# Designing a minibinder against a bacterial Tyr recombinase domain-containing protein

The target is a Tyr recombinase domain-containing protein from bacteria.

Target sequence: MVNPQQARELLTALTYVGGYERASGRRLRAFFGCLYYAAMRPGEALGLRRADCTLPAQGWGRIELAETRPTAGKAWTDSGEAHDRRGLKQRAQGEVRTVPIPPPLVRLLLDHLDEFGTAEDGRLFSSERGNVIAASSYSRAWKQARELALVPDQVSSVLAFRPYDLRHAGVSQWLNSGVPAPEVAARAGHSVDVLLKIYAKCIDGQEQEMNDRIMQGLGEDDTEN

Starting binder: MSKNFKEGNKDLEELLGVPLTSEDSKEFMIRIIDMDEEGASDEELIAYAKQFKEDVIKRQKQQ

Folding the sequences together gives this model.
Amino acid sequence: MVNPQQARELLTALTYVGGYERASGRRLRAFFGCLYYAAMRPGEALGLRRADCTLPAQGWGRIELAETRPTAGKAWTDSGEAHDRRGLKQRAQGEVRTVPIPPPLVRLLLDHLDEFGTAEDGRLFSSERGNVIAASSYSRAWKQARELALVPDQVSSVLAFRPYDLRHAGVSQWLNSGVPAPEVAARAGHSVDVLLKIYAKCIDGQEQEMNDRIMQGLGEDDTEN
Amino acid sequence: MSKNFKEGNKDLEELLGVPLTSEDSKEFMIRIIDMDEEGASDEELIAYAKQFKEDVIKRQKQQ
Repeated sequence: MVNPQQARELLTALTYVGGYERASGRRLRAFFGCLYYAAMRPGEALGLRRADCTLPAQGWGRIELAETRPTAGKAWTDSGEAHDRRGLKQRAQGEVRTVPIPPPLVRLLLDHLDEFGTAEDGRLFSSERGNVIAASSYSRAWKQARELALVPDQVSSVLAFRPYDLRHAGVSQWLNSGVPAPEVAARAGHSVDVLLKIYAKCIDGQEQEMNDRIMQGLGEDDTEN
Repeated sequence: MSKNFKEGNKDLEELLGVPLTSEDSKEFMIRIIDMDEEGASDEELIAYAKQFKEDVIKRQKQQ
């Protein structure tokens, strides 16, 4: 995974991407910055609006991200108990998660707003025409940034190969900095409950092992004869 | 591996009941996050965690 210096070099390389295509790389610097510094999913960053951001002139800011909510149409009709079936695959963490964002990302977002503003609906990231940026477009920009910032052996490697790999690098950076795993999960948009279930089952899954130890002890007592 | 990493990652070591390197902790968290996003069931996530723990223990005994 990329380290902080490599991430900065990749983000700087985006400045030079798409000169003929009218600043396509510069439009995306803060977008990729969100993926790395805030460990955001690409879809979350594409939907990010100015109103979701607290961007002080100095120091840490914040981004408020709404969790995906099933529409009423995903609830079962009729059987009185069935309306919460969507909980099987949904990870409920509350309505909004807050991601503290470091000064480098605040700067990227402020510079983005100064140069490009927002789309009419308040989204930070849009095409030149104000449309939603296609995954092919930001992936092409990312490939070009990798070619500018990385040596050939790294370009041909899996190192930050996908834009989503920046989210992995962000999570890795938080862990390296000593952020506790529950806080990492919460900031990444995952339920801390998953970690609790794993803990409970890893400990509870020892029941058979504990019973085996008891039987071994009973067998050792049986060897008296 | 930094002093901050060791102090901050005690929760993962407690979660799995084994000592973890920084690379183990990163691999585990990233994989859990990816599996959860891909729609893995709780049972699938737990099975991965148990297998990961066994793999860590096995590697440590080979040293």

Every structure and outcome here is an in silico prediction, with binding judged by a model's interface score and never measured.

## Binder helix 2 and the edges of the interface

Q: What happens when I32V and E37M are made together in the binder's helix 2?

A: The design ranks far worse than the start, which remains the current lead. Binder E37 forms salt bridges with target R41 and R167 and hydrogen bonds with Y164 and H190, while binder I32 only grazes target V194 and I198. The edited binder cannot be placed reliably. Losing the charge that pairs with the arginines is a likely cause, though this design cannot separate the edits.

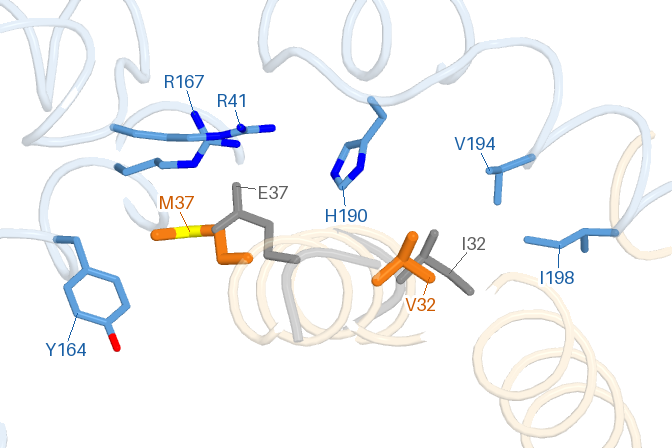
E37M and I32V are shown with target R41, Y164, R167, H190, V194 and I198, with old side chains gray, new ones orange and target residues blue. Here and below, any dashes link polar atoms that lie close in one sampled model; the description keeps to bonds found in a majority of the models.

Q: How does K26V, earlier in the same helix, compare?

A: It scores about level with the current lead and is not kept. The lysine lies against target M1, S172 and L175 and hydrogen bonds to N176. Valine retains only the S172 and L175 contacts, which suggests that the lysine's charge and hydrogen bond add little overall.

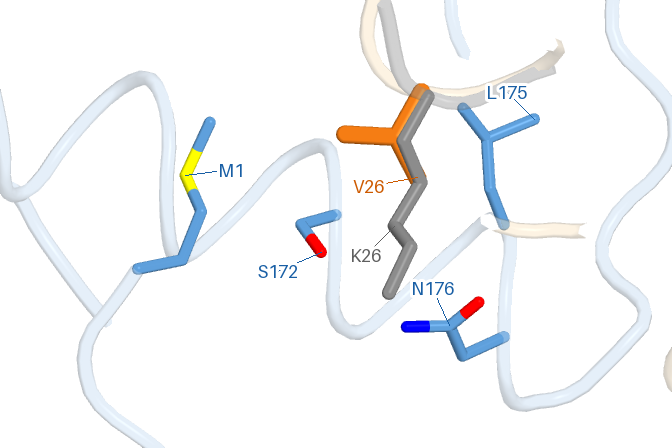
K26V is shown with target M1, S172, L175 and N176.

Q: What does E44D do in the binder's helix 3?

A: The ranking is essentially unchanged, so the current lead stays. The edit shortens the side chain while keeping its charge, and neither acid makes a lasting contact with the target.

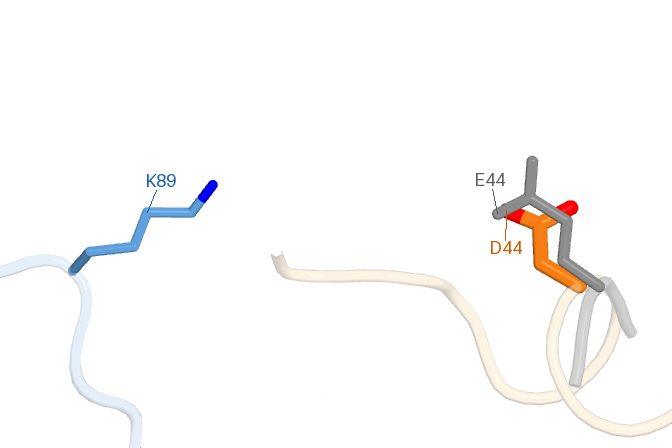
E44D is shown with target K89.

Q: And N4H, in the binder's helix 1?

A: The predicted effect is neutral, and the edit is dropped. Asparagine just brushes target S177 and G178, and histidine finds no consistent partner, so the position appears peripheral.

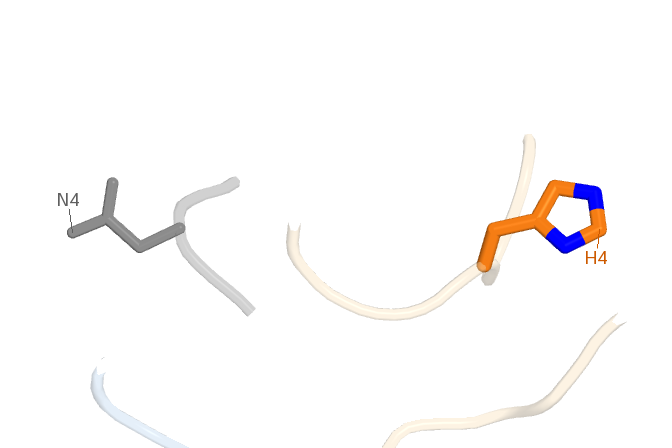
N4H is shown with the old binder laid onto the new pose and no target residue close enough to draw.

Q: What follows from E37Q alone?

A: The modelled interface deteriorates sharply, leaving no dependable pose. Glutamine is nearly the size of glutamate and can still hydrogen bond, but it cannot form salt bridges with target R41 and R167. Since nothing else is edited, the result points to the negative charge as the feature that matters. The current lead keeps E37.

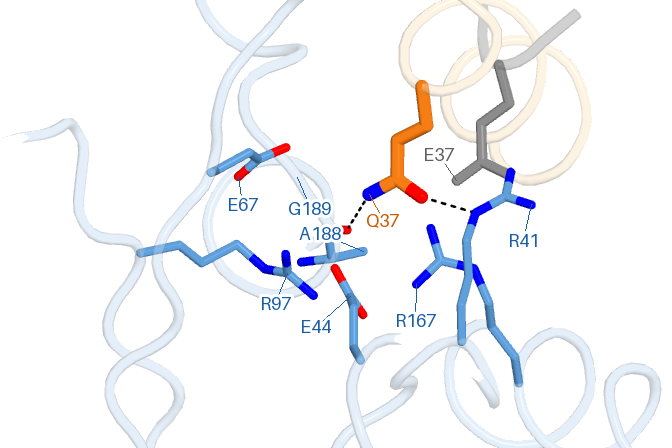
E37Q is shown with the target's R41, E44, E67, R97, R167, A188 and G189.

## Binder helix 3 and the surface around target H190

Q: How does helix 3 respond to E44T with A49V?

A: This design is inferior by the score and is set aside. Binder position 44 still has no stable target contact. Binder V49 keeps the alanine's contact with target I198 and adds C202, while binder D36 gains target V194. These added contacts do not explain the decline. Both new residues are beta-branched and less suited to a helix, which may contribute.

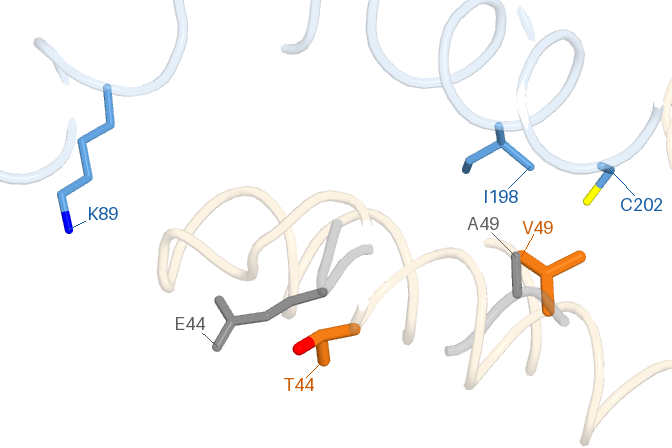
A49V and E44T are shown with target K89, I198 and C202.

Q: What if helix 2 carries S25K and I33H?

A: The design scores far below the current lead, and neither edit is kept. Binder I33 nestles against target V171 and H190, whereas binder S25 hardly reaches target L175. The new pose is too uncertain to read. A polar ring may fit poorly in the isoleucine's hydrophobic site, although the added lysine could share the blame.

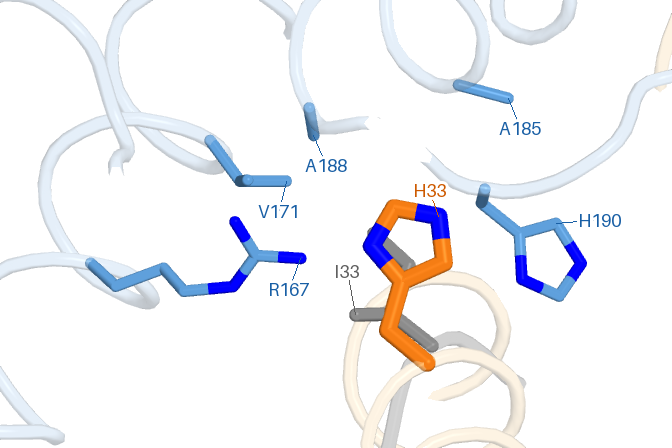
I33H is shown with target R167, V171, A185, A188 and H190.

Q: What comes of editing neighbouring acids, with D36Q and E37M?

A: The predicted effect is strongly negative, so the current lead stands. Binder Q36 preserves the hydrogen bond to target H190 but gives up the salt bridge to R91. Binder M37 lies against target R41, R167 and G189 without the glutamate's salt bridges or hydrogen bonds. Read alongside E37Q, this suggests that touching the arginines is no substitute for pairing with their charge.

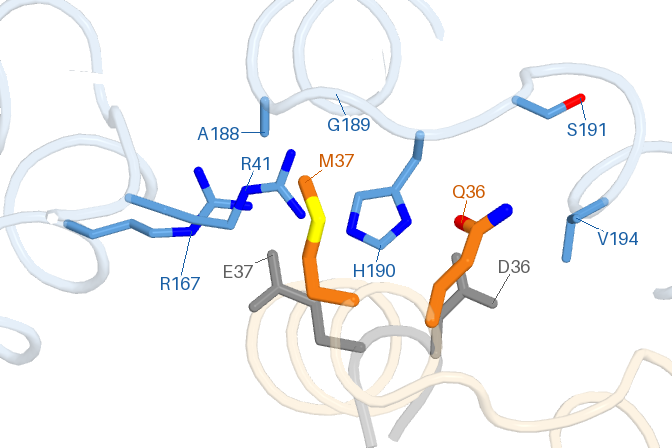
E37M and D36Q are shown with target R41, R167, A188, G189, H190, S191 and V194.

Q: Where does a design with L45F and I46T in helix 3 land?

A: It ranks worse and is not carried forward. Binder F45 adds target I198 to the leucine's contact with V194, while binder T46 keeps target K201 but loses I198. Elsewhere, binder L15, D34 and A49 lose their packing against target L195, H168 and I198 respectively, though binder S22 gains a hydrogen bond to target N176. A bulkier residue beside a smaller, more polar one may shift how the whole binder sits.

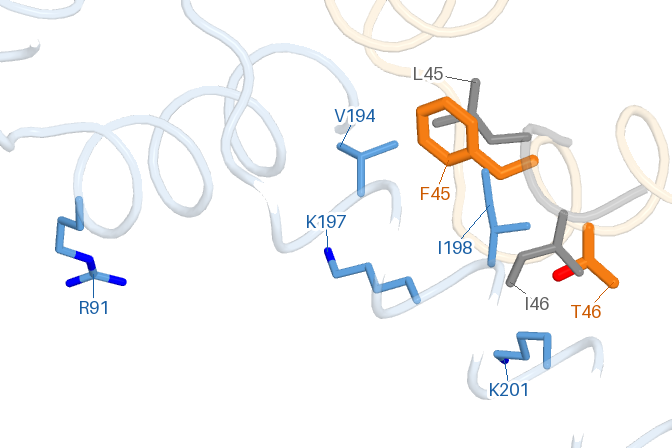
L45F and I46T are shown with target R91, V194, K197, I198 and K201.

## The charged residues of binder helix 2

Q: K26R and E37D both preserve charge; how does the pair fare?

A: The design ranks about even with the current lead and does not replace it. Binder R26 keeps the lysine's contacts except target M1. Binder D37 no longer reaches target H190, yet it holds the salt bridges to R41 and R167 and the hydrogen bond to Y164. Binder D34 also picks up a hydrogen bond to target Y164. At position 37, charge seems to matter more than length.

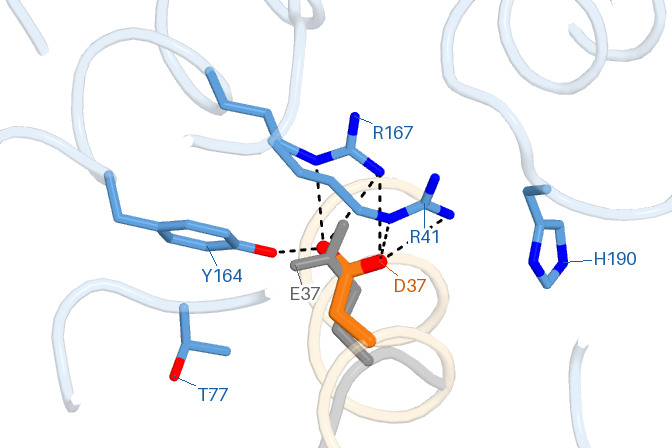
E37D is shown with target R41, T77, Y164, R167 and H190.

Q: What does D36L do on its own?

A: The modelled interface improves, and this design becomes the current lead. Leucine gives up the aspartate's salt bridge to target R91 and hydrogen bond to H190, but still rests against that histidine. Binder D11 gains contact with target P180, and binder E37 loses its hydrogen bond to target Y164. The contacts alone do not account for the gain. Possibly a nonpolar side chain is easier to bury here than an acid, which must shed water.

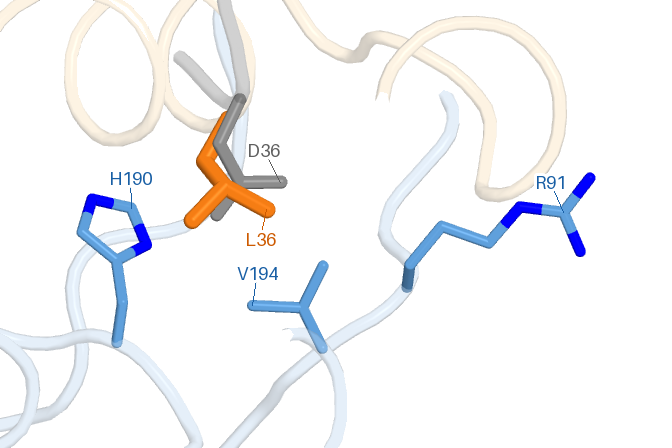
D36L is shown with target R91, H190 and V194.

Q: With L36 in place, what is the effect of E7K and E37Q?

A: The design is far inferior by the score, and both edits are discarded. Binder position 7 merely loses a glancing contact with target G178. Binder Q37 touches target R41 and hydrogen bonds to Y164, but the salt bridges and the H190 contacts are gone. Binder I33 gains target A188. Given the earlier result for E37Q alone, the missing charge at 37 is the probable cause.

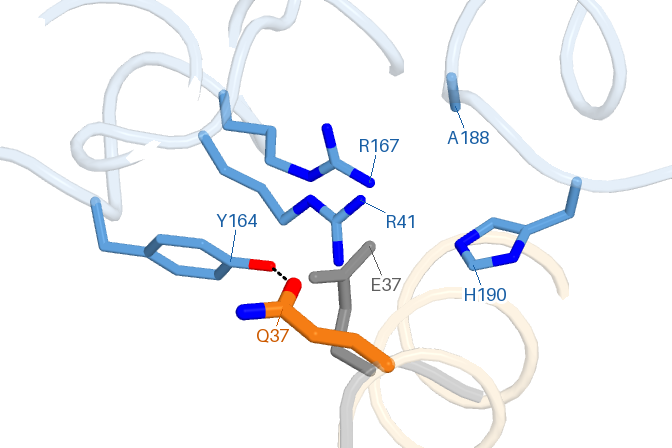
E37Q is shown with target R41, Y164, R167, A188 and H190.

## The surfaces around target I198 and V171

Q: What about L16S in helix 1 together with I46V in helix 3?

A: This design ranks far worse, leaving the current lead in place. Binder L16 lightly contacts target I198 and C202, and serine holds neither. Binder V46 keeps target K201 but loses I198, as threonine did. Although binder L45 now reaches target I198, binder D11, L15 and D34 lose packing against target P180, L195 and H168 respectively. Less hydrophobic bulk may loosen the interface or the binder's own core, and either edit could be responsible.

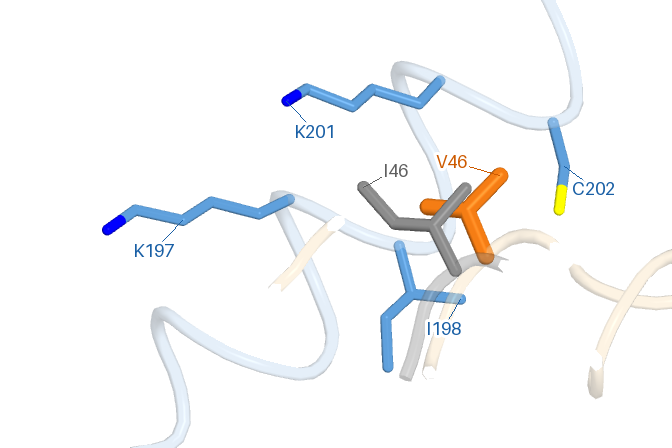
I46V is shown with target K197, I198, K201 and C202.

Q: How does L15I, an exchange of isomers in helix 1, compare?

A: The score hardly moves, and L15 stays. Isoleucine meets the same target residues, L195, I198 and Y199, and binder F28 gains contact with target I198. This hydrophobic patch appears to accept either shape.

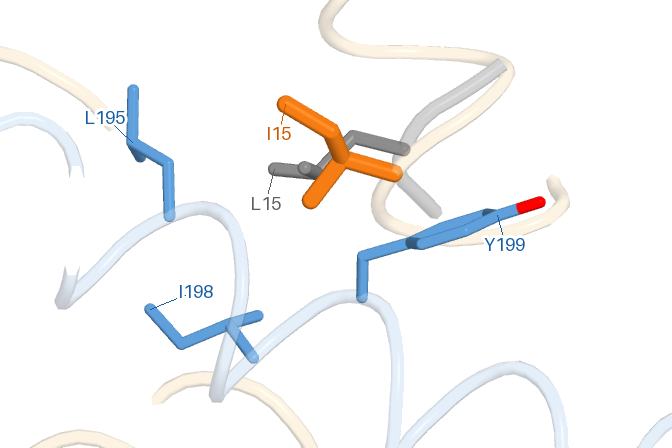
L15I is shown with target L195, I198 and Y199.

Q: What happens when K26R is paired with I33E?

A: The predicted effect is heavily negative, and the pair is dropped. In the current lead, binder K26 contacts target S172 and N176, and binder I33 sits against target V171. After the edits, no trustworthy pose emerges. Because R26 was tolerated alongside E37D, suspicion falls on placing a charge against the nonpolar valine, though I33E is not tested alone.

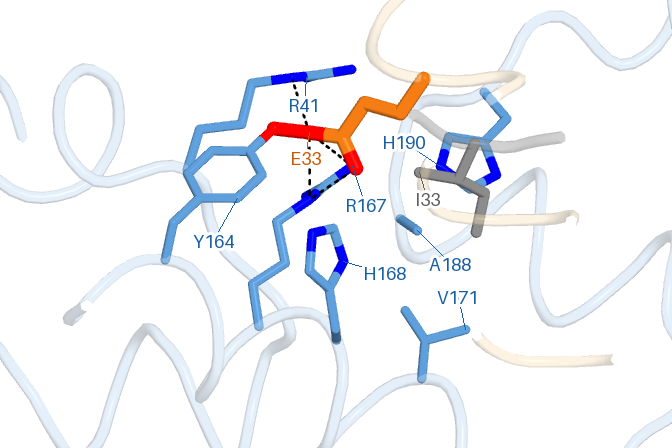
I33E is shown with target R41, Y164, R167, H168, V171, A188 and H190.

## The target stretch from S172 to P182

Q: What does K26V do in the binder that carries L36?

A: It ranks about the same as the current lead and is not adopted. Valine gives up the hydrogen bond to target N176, keeps S172 and adds M1 and L175, while binder M29 loses target V184. These small gains and losses may cancel.

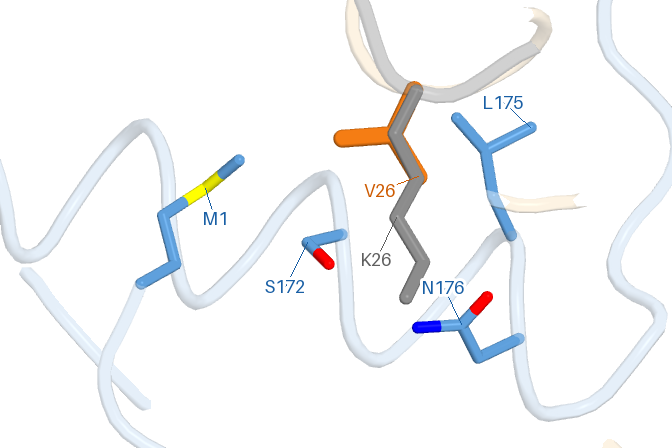
K26V is shown beside target M1, S172, L175 and N176.

Q: How do D11I in helix 1 and K26S in helix 2 fare together?

A: The design scores far above the current lead and takes its place. Binder I11 lies against target P182, where the aspartate touched P180. Binder S26 stays against target S172 and hydrogen bonds to it, replacing the lysine's bond to N176. Binder E14 and E37 gain hydrogen bonds to target Y199 and Y164 respectively, while binder M29 loses target V184. Isoleucine plausibly suits the nonpolar proline ring, and a short serine may let helix 2 settle closer, but neither edit can be credited alone.

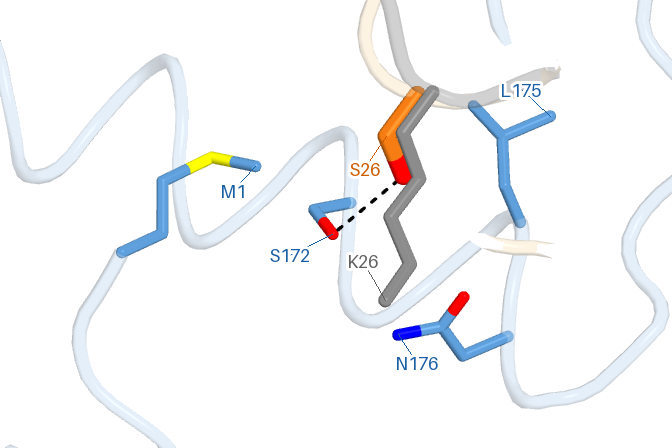
K26S is shown with target M1, S172, L175 and N176.

Q: What results from G8A in helix 1 and Q60D in helix 3?

A: The modelled interface deteriorates, and neither edit is retained. Binder G8 skims target G178 and P180, whereas alanine rests more firmly on G178. The hydrogen bond from binder E14 to target Y199 disappears. Binder position 60 has no persistent target contact either way. The added methyl group may nudge helix 1, though an indirect effect of D60 cannot be excluded.

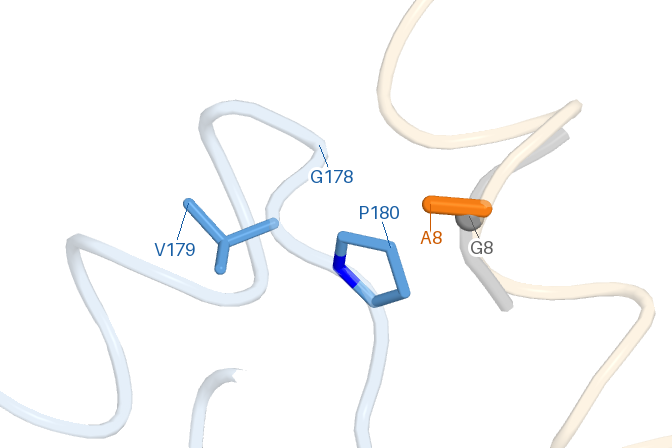
G8A is shown with target G178, V179 and P180.

## The whole interface

The best design overall carries D11I, K26S and D36L. It ranks far better than the start, and its interface is predicted with confidence.

Final binder: MSKNFKEGNKILEELLGVPLTSEDSSEFMIRIIDMLEEGASDEELIAYAKQFKEDVIKRQKQQ

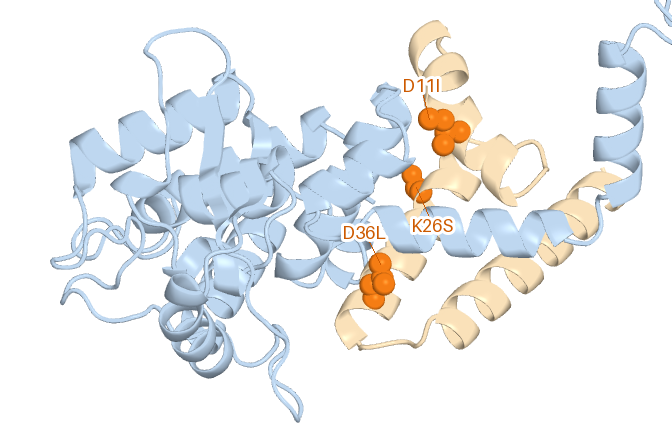
The final complex is shown with the target pale blue, the binder pale orange and the side chains that differ from the start as orange spheres.

The predictions most clearly favor an acid at binder position 37, facing target R41 and R167. Glutamate also hydrogen bonds to target Y164 and H190, and aspartate appears tolerated.

Around this charged anchor, they favor hydrophobic side chains: binder I33 against target V171 and H190, binder L36 against target H190 and V194, and leucine or isoleucine at binder 15 against target L195, I198 and Y199. Binder L45, I46 and A49 extend the cover over target V194 and I198. Isoleucine at binder 11, facing target P182, and serine at binder 26, bonded to target S172, are favored as a pair.

The predictions argue against a neutral residue at binder 37. With less certainty, since these edits came in pairs, they also disfavor polar or charged residues at 33, smaller ones at 16 and 46, and extra bulk at 8, 45 and 49.